# Shaping an antibody Fv against a DUF2116 zinc-ribbon protein

The starting design is an antibody Fv whose VH loops lie across the strands and neighbouring loops of its target, a DUF2116 family Zn-ribbon domain-containing protein from Allomuricauda alvinocaridis. All structures and outcomes here come from computation, and none has been measured in an experiment.

Target sequence: MERHCLYCNEPIQGRSDKKFCDDQCRSSYNYNKNAGHSPLVRKIIGILKKNRKIIKELNHGTSGTTKVSREELLAKGFDFDYYTSIYQTRAGDAYFFCFEMGYLKLDNDKILLVVKDNHPLKERDG

Starting design: VH: QVQLQESGPGLVAPSQSLSITCTVSGFSLEYFEVNWVRQPPGKGLEWLGMIDLRGNKLYNSALKSRLSISKDNSKSQVFLKMNSLHTDDTARYYCARGFLPKIQYWGQGTTLTVSS VL: DIVLTQSPASLSASVGETVTITCRASGNIYGNLAWYQQKQGKSPQLLVYSASNLADGVPSRFSGSGSGTQYSLKINSLQPEDFGSYYCQHNYGKSLTFGGGTKLEIK

Structure prediction before any mutation:
Amino acid sequence: MERHCLYCNEPIQGRSDKKFCDDQCRSSYNYNKNAGHSPLVRKIIGILKKNRKIIKELNHGTSGTTKVSREELLAKGFDFDYYTSIYQTRAGDAYFFCFEMGYLKLDNDKILLVVKDNHPLKERDG
Amino acid sequence: QVQLQESGPGLVAPSQSLSITCTVSGFSLEYFEVNWVRQPPGKGLEWLGMIDLRGNKLYNSALKSRLSISKDNSKSQVFLKMNSLHTDDTARYYCARGFLPKIQYWGQGTTLTVSS
Amino acid sequence: DIVLTQSPASLSASVGETVTITCRASGNIYGNLAWYQQKQGKSPQLLVYSASNLADGVPSRFSGSGSGTQYSLKINSLQPEDFGSYYCQHNYGKSLTFGGGTKLEIK
């Protein structure tokens, strides 16, 4: 059975334990395997995780809602350009979510922080 | 603890008007919507309308001309008004809290009988 | 407005049986469907929201499924406390409607 390089999928010849065409293919394979994603994808995931963490930390109300200022979010490094989903209410409001943690823009630069009921608030705090 | 409680007149004559008050506790009307639902005796549930955190209102289209929903955030109260009552309006009336499609917390309901 | 048609209208079953209740929408509601249980003389209680998510405290023997216009509530291994009425409800668009209900009675 013909053996193939684990990175480029070209046929390889030689010892039975050879897995790559050359050192460059080996290095590229190990880089991709260890990195998991492109630099852009990793950056965006990082922004989304940070946004989620900021909402979780600030949303300490017992009802799963807390009102904060836009400035408080920005001071923590919140990035309003990145979210995973939008929930539009029947009346036309838009809640923006970074995973299960979300927000609604209110008047006077206030923000309502919310959490989807997919997970208990106590689990998210731990 | 989230609670909703309806109060109303109990018995009203046909052609008169209804006013039911929903008093809430354990949450703020500034951040949550309230829905009104009724249930005639032995029958199913019928949505009447809602008022959201900003005061926007949606109504059941078949009843819209007779309904008015309002609220007073400072008193933690939501009001349902219905005009031109008919015997078919006899039902148990509920208010319920809505949030991100869930309508999870309901009052006990209050019974309205429309009879002469 | 989108009309929900629930079937069956009534159902008799024994403790330990598995039952399925269906809800058909007159148009696509994109998973915006909830299921409620109502025991005689009590307020409705949310079981399922967004077609398949169990509300907090609801036993895992309840499950919801479906998409588009066809939705189901399944109750595995019925318990005595499961008898009562069940309603589906959609909240797609600017309206909200309930199905006609299913009465689940002990056989």

Numbering runs sequentially along each chain. In CDR-H3, VH Leu100 rests against target Tyr87, Tyr95, Phe97 and Val114, while VH Lys102 pairs with target Asp117. In CDR-H2, VH Arg54 forms salt bridges with target Asp93 and Asp107. In CDR-H1, VH Tyr31 lies on target Lys67 and Leu112, and VH Glu33 and Asn35 hold target Arg90. VL Tyr49 hydrogen-bonds to target Asn118.

Each variant is compared with the baseline, meaning the best design so far.

## VH Asn56Ile and VL Tyr49Lys

What happens with a greasier residue in CDR-H2 and a positive charge in the VL framework? The variant ranks far worse. VH Asn56 touched target Ala91 and VL Tyr49 bonded to target Asn118, but now the Fv cannot be placed reliably. Either replacement could be responsible.

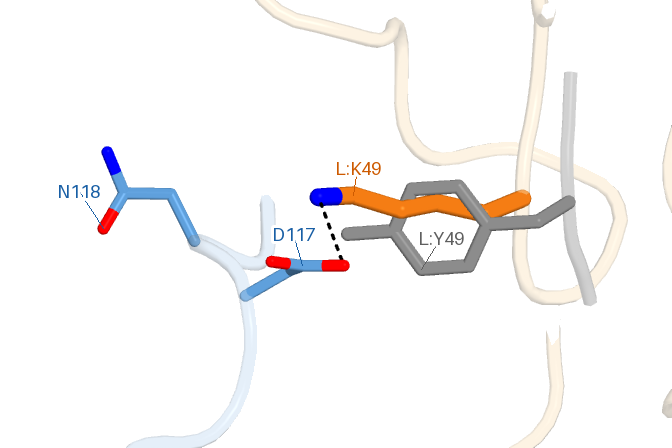
VL Tyr49Lys beside target Asp117 and Asn118, with the old side chain gray, the new one orange and target residues blue. Here and below, any dashes link polar atoms that lie close in one sampled model; a bond that most other predictions lack is treated as absent in the text.

## VL Gly93Thr

Does a side chain belong at this CDR-L3 glycine? With threonine the design ranks better and becomes the baseline. Gly93 only grazed target Arg90, whereas the backbones of VL Thr93 and Lys94 both hydrogen-bond to it. VH Glu33 and Asn35 let go of that arginine, and VH Leu100 loses target Phe97. Threonine may restrict the loop to a shape that suits Arg90.

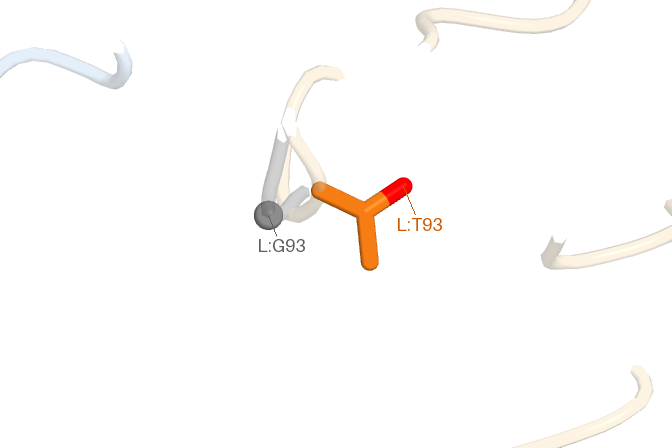
VL Gly93Thr, with no target residue near enough to be drawn.

## VL Tyr49Val

Can a small branched residue stand in for the ring? The ranking hardly moves, so tyrosine stays. In this baseline it only brushes target Asn118, and valine makes no lasting contact. The bond from VL Thr93 to target Arg90 also disappears, at no evident cost.

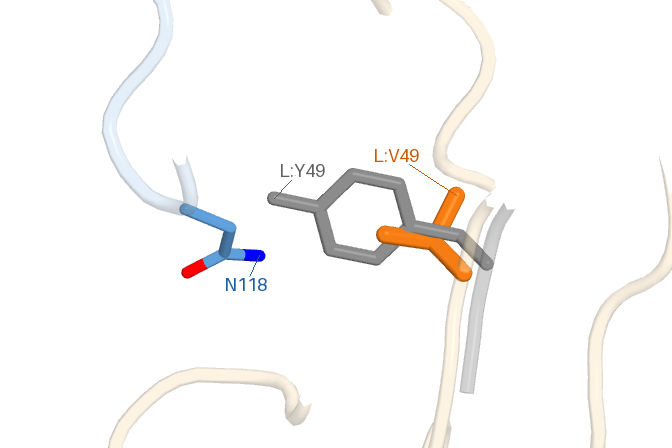
VL Tyr49Val near target Asn118.

## VH Tyr31Ile and Asn35Ala

How does CDR-H1 take two smaller, nonpolar side chains? It ranks far worse, and no dependable binding arrangement emerges. Tyr31 covered target Thr65, Lys67 and Leu112, while Asn35 scarcely reached target Arg90. Losing the broad ring is a plausible cause, though Asn35 could also support the Fv's own structure.

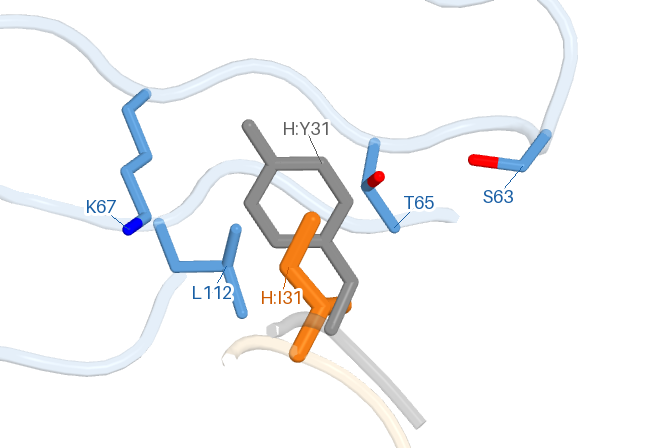
VH Tyr31Ile with target Ser63, Thr65, Lys67 and Leu112.

## VH Arg54Glu

What does reversing this charge do? The design ranks far worse, with its position on the target left uncertain. Arginine formed a salt bridge with target Asp93 and a hydrogen bond to the backbone of target Lys105. Glutamate can replace neither and probably repels Asp93.

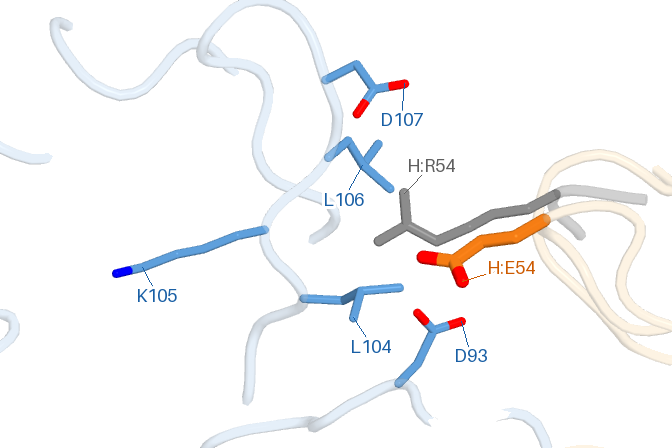
VH Arg54Glu, laid onto the earlier design's pose, among target Asp93, Leu104, Lys105, Leu106 and Asp107.

## VL Tyr49Leu

How does leucine compare with tyrosine here? The two rank about level, and the baseline is unchanged. As with valine, the faint touch on target Asn118 vanishes, which suggests it contributes little.

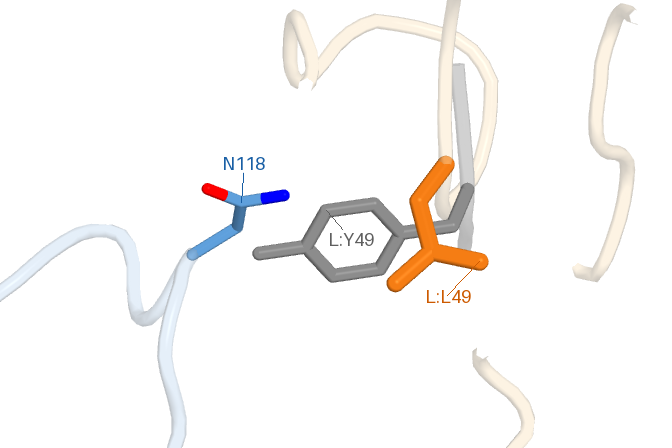
VL Tyr49Leu near target Asn118.

## VL Asn91Asp

Would an acid make a difference in CDR-L3? This variant ranks about the same and is set aside. Both side chains just skim target Tyr87 and Arg90, and the new charge forms no salt bridge.

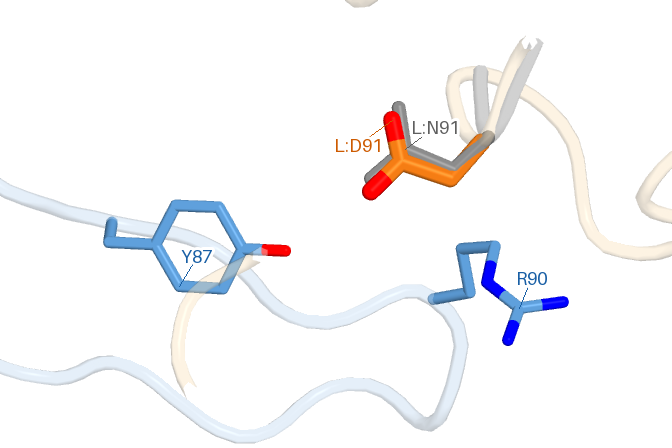
VL Asn91Asp with target Tyr87 and Arg90.

## VH Asn56Arg and Pro101Ser

What about another arginine in CDR-H2, with serine in CDR-H3? Together they rank better, and both carry forward. Asn56 had little contact with target Ala91 and Asp93. Arg56 lies against Ala91, hydrogen-bonds to its backbone and forms a salt bridge with Asp93. Ser101 keeps proline's contact with target Tyr87 and adds a backbone hydrogen bond, which proline cannot donate. VH Leu100 also trades target Val114 for Phe97. Either replacement could be helping.

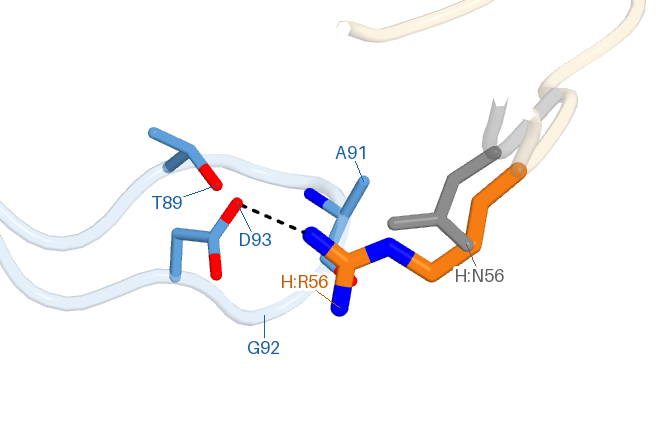
VH Asn56Arg beside target Thr89, Ala91, Gly92 and Asp93.

## VH Phe99Trp and Leu100Asn

Can CDR-H3 take a larger ring next to a polar residue? The pair ranks far worse and yields no trustworthy complex. Phe99 sat on target Thr65 and Val114, and Leu100 on target Tyr87, Tyr95 and Phe97. Tryptophan may crowd its site, asparagine may suit the aromatic patch poorly, or both.

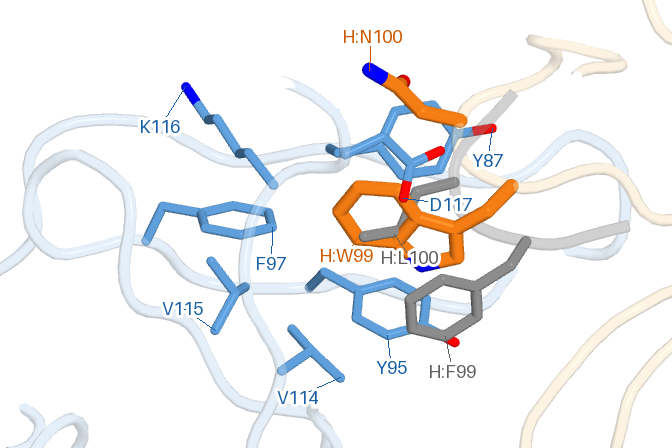
VH Phe99Trp and Leu100Asn facing target Tyr87, Tyr95, Phe97 and Val114 through Asp117.

## VL Tyr92Asp and Thr93Pro

How do an acid and a proline fare in CDR-L3? They rank worse. Both positions remain at the fringe of target Arg90, but VL Lys94 loses its backbone bond to it. New contacts from VH Asn35 and VL Asn91 to Arg90, and from VH Ser101 to target Tyr87, apparently fail to compensate.

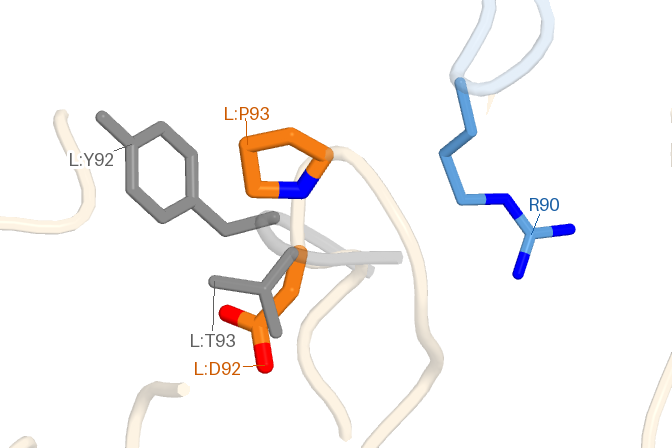
VL Tyr92Asp and Thr93Pro near target Arg90.

## VL Leu96Val

Does shortening this side chain matter? The ranking is essentially unchanged, and leucine is kept. It leans on target Arg90, which valine hardly reaches, so that contact alone seems dispensable.

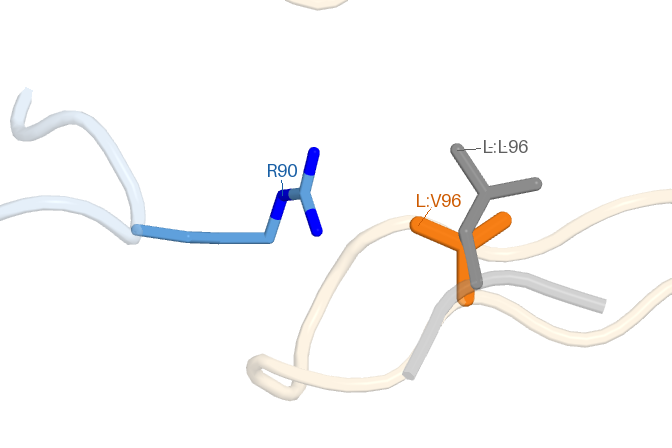
VL Leu96Val beside target Arg90.

## VH Leu100Gln

What if this leucine alone becomes polar? The result ranks far worse. Glutamine still touches target Tyr87, bonds to it through the backbone and also bonds to the backbone of target Val115, but it loses target Tyr95 and Phe97. Elsewhere, contacts with target Ser63 and Asn118 go, while VH Asp52 gains target Ala91. Hydrogen bonds appear a poor substitute for hydrophobic cover here, which also fits the asparagine variant.

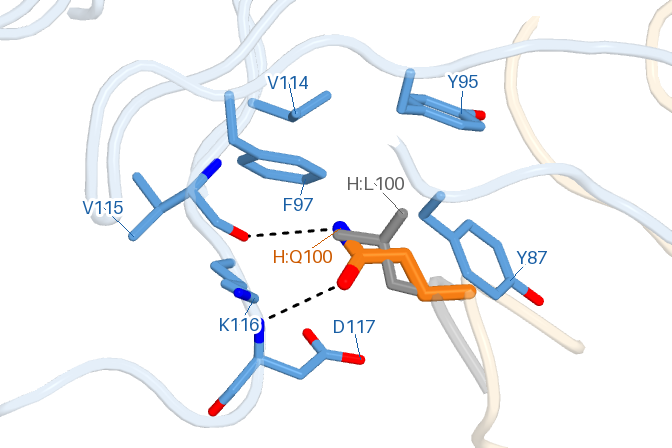
VH Leu100Gln with target Tyr87, Tyr95, Phe97 and Val114 through Asp117.

## VH Ser101Pro and Gln104Glu

What follows if proline returns alongside a new acid? The variant ranks on a par with the baseline, which stands. Proline keeps the contact with target Tyr87 but drops the backbone bond, VH Leu58 gains target Ala91, and neither residue at VH 104 engages the target. This hints that VH Arg56 supplied most of the earlier gain, although Glu104 clouds the comparison.

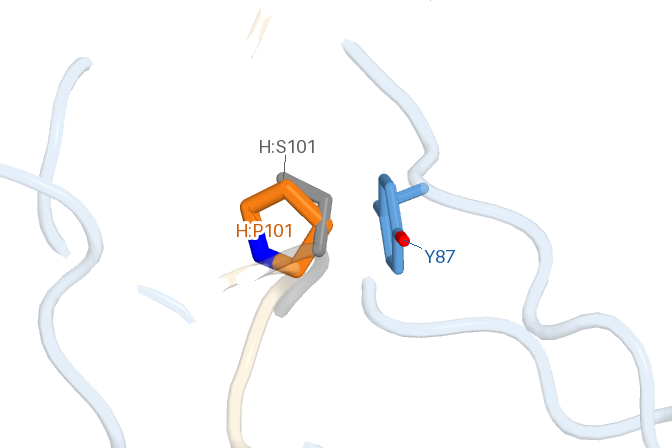
VH Ser101Pro against target Tyr87.

## VH Tyr31Phe and Asp52Glu

What comes of removing a hydroxyl and lengthening an acid? This combination ranks worse. Phe31 preserves tyrosine's contacts with target Lys67 and Leu112. Glu52 reaches target Ala91 but, like aspartate, sits near the negative charge of target Asp93. The longer acid may aggravate that repulsion, though it is not tested alone.

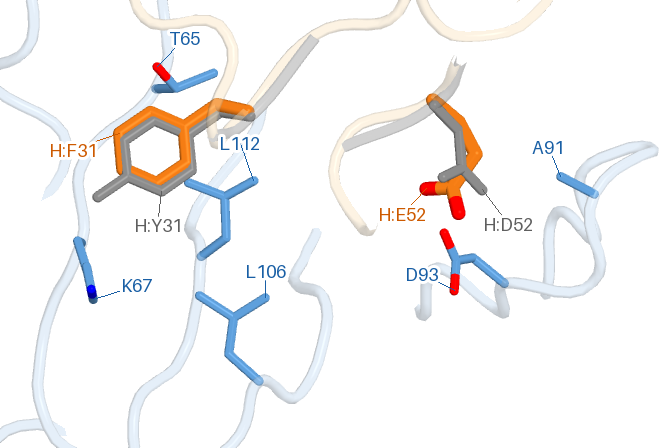
VH Tyr31Phe and Asp52Glu with target Thr65, Lys67, Ala91, Asp93, Leu106 and Leu112.

## VH Phe99Leu and VL Leu96Gln

Can leucine replace the CDR-H3 ring while CDR-L3 gains an amide? The design ranks far worse. Leu99 only skims target Thr65, Tyr95 and Val114, and Gln96 loosens the contact with target Arg90. VH Leu100 picks up Val114, VH Ser101 adds a bond to target Tyr87, and the backbone bond to Arg90 passes from VL Lys94 to Tyr92. Since valine at VL 96 was tolerated, the missing ring is the likelier cause, but glutamine's polarity may contribute.

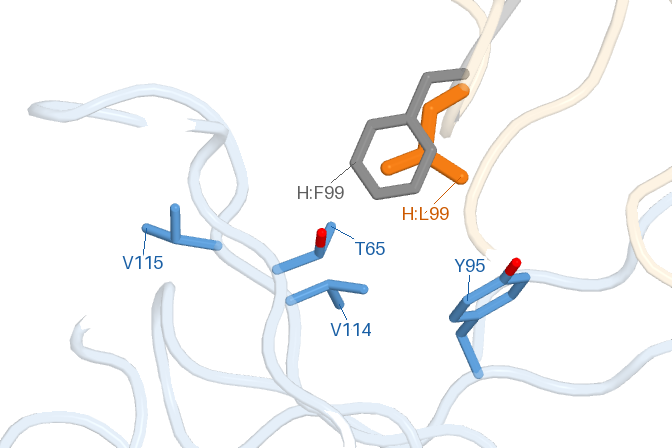
VH Phe99Leu with target Thr65, Tyr95, Val114 and Val115.

## VH Tyr31Phe and VL Leu54Phe

How does phenylalanine at VH 31 do when paired with another in CDR-L2? This pairing ranks better and is adopted. VH Phe31 adds target Thr65 to its contacts with Lys67 and Leu112. VL Phe54 keeps leucine's backbone bond to target Asn118 and also meets target Arg124, whose flat, charged end can favor an aromatic partner. VH Leu58 gains target Ala91. The credit cannot be divided, but the result points further toward Glu52 as the earlier liability.

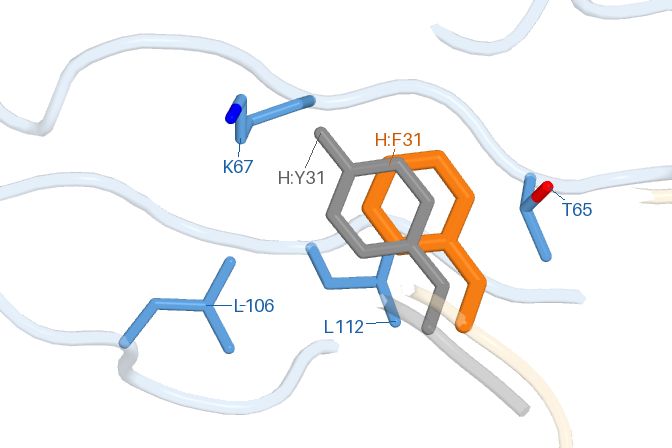
VH Tyr31Phe with target Thr65, Lys67, Leu106 and Leu112.

## VH Gly26Ser and Asp52Arg

What if VH 52 turns positive and a CDR-H1 glycine becomes serine? The variant ranks far worse, and its placement is unreliable. Gly26 made no lasting target contact, while Asp52 lay near target Asp93, so charge pairing with the target does not explain the result. Arg52 might crowd VH Arg54 and Arg56, or serine might distort CDR-H1.

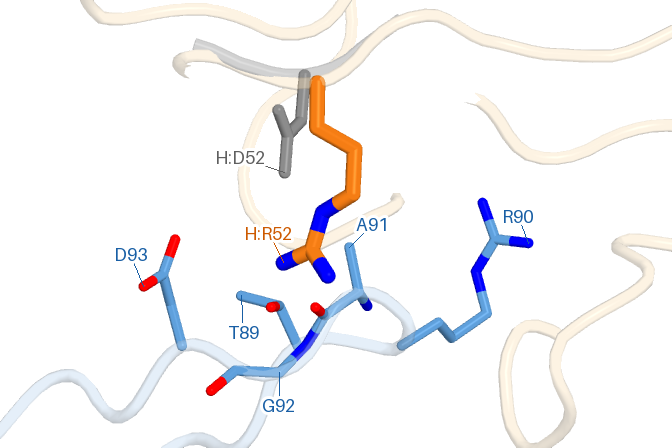
VH Asp52Arg, laid onto the earlier design's pose, beside target Thr89 through Asp93.

## The resulting design and what the target favors

The best design carries VH Tyr31Phe, Asn56Arg and Pro101Ser with VL Leu54Phe and Gly93Thr. It ranks far better than the start, and its predicted interface is moderately confident.

Final design: VH: QVQLQESGPGLVAPSQSLSITCTVSGFSLEFFEVNWVRQPPGKGLEWLGMIDLRGRKLYNSALKSRLSISKDNSKSQVFLKMNSLHTDDTARYYCARGFLSKIQYWGQGTTLTVSS VL: DIVLTQSPASLSASVGETVTITCRASGNIYGNLAWYQQKQGKSPQLLVYSASNFADGVPSRFSGSGSGTQYSLKINSLQPEDFGSYYCQHNYTKSLTFGGGTKLEIK

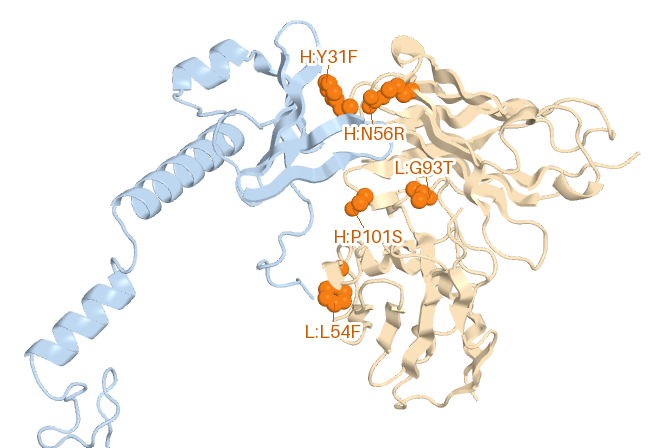
The whole final complex, with the target pale blue, the binder pale orange and side chains that differ from the start as orange spheres.

The predictions favor hydrophobic cover on the target's strands: leucine at VH 100 against target Tyr87, Tyr95 and Phe97, phenylalanine at VH 99 against Thr65 and Val114, and an aromatic ring at VH 31 over Lys67 and Leu112. Around target Asp93 they favor arginine at VH 54 and probably VH 56, and VH Lys102 pairs with target Asp117 in the final model. Threonine at VL 93 appears to help the CDR-L3 backbone hold target Arg90, while a ring at VL 54 may add support at target Arg124.

The clearest things to avoid are an acid at VH 54 and a polar side chain at VH 100. Changing VH Asp52 or Phe99 also looks risky, although those replacements come only in pairs. Modest changes at VL 49, 91 and 96 make little predicted difference.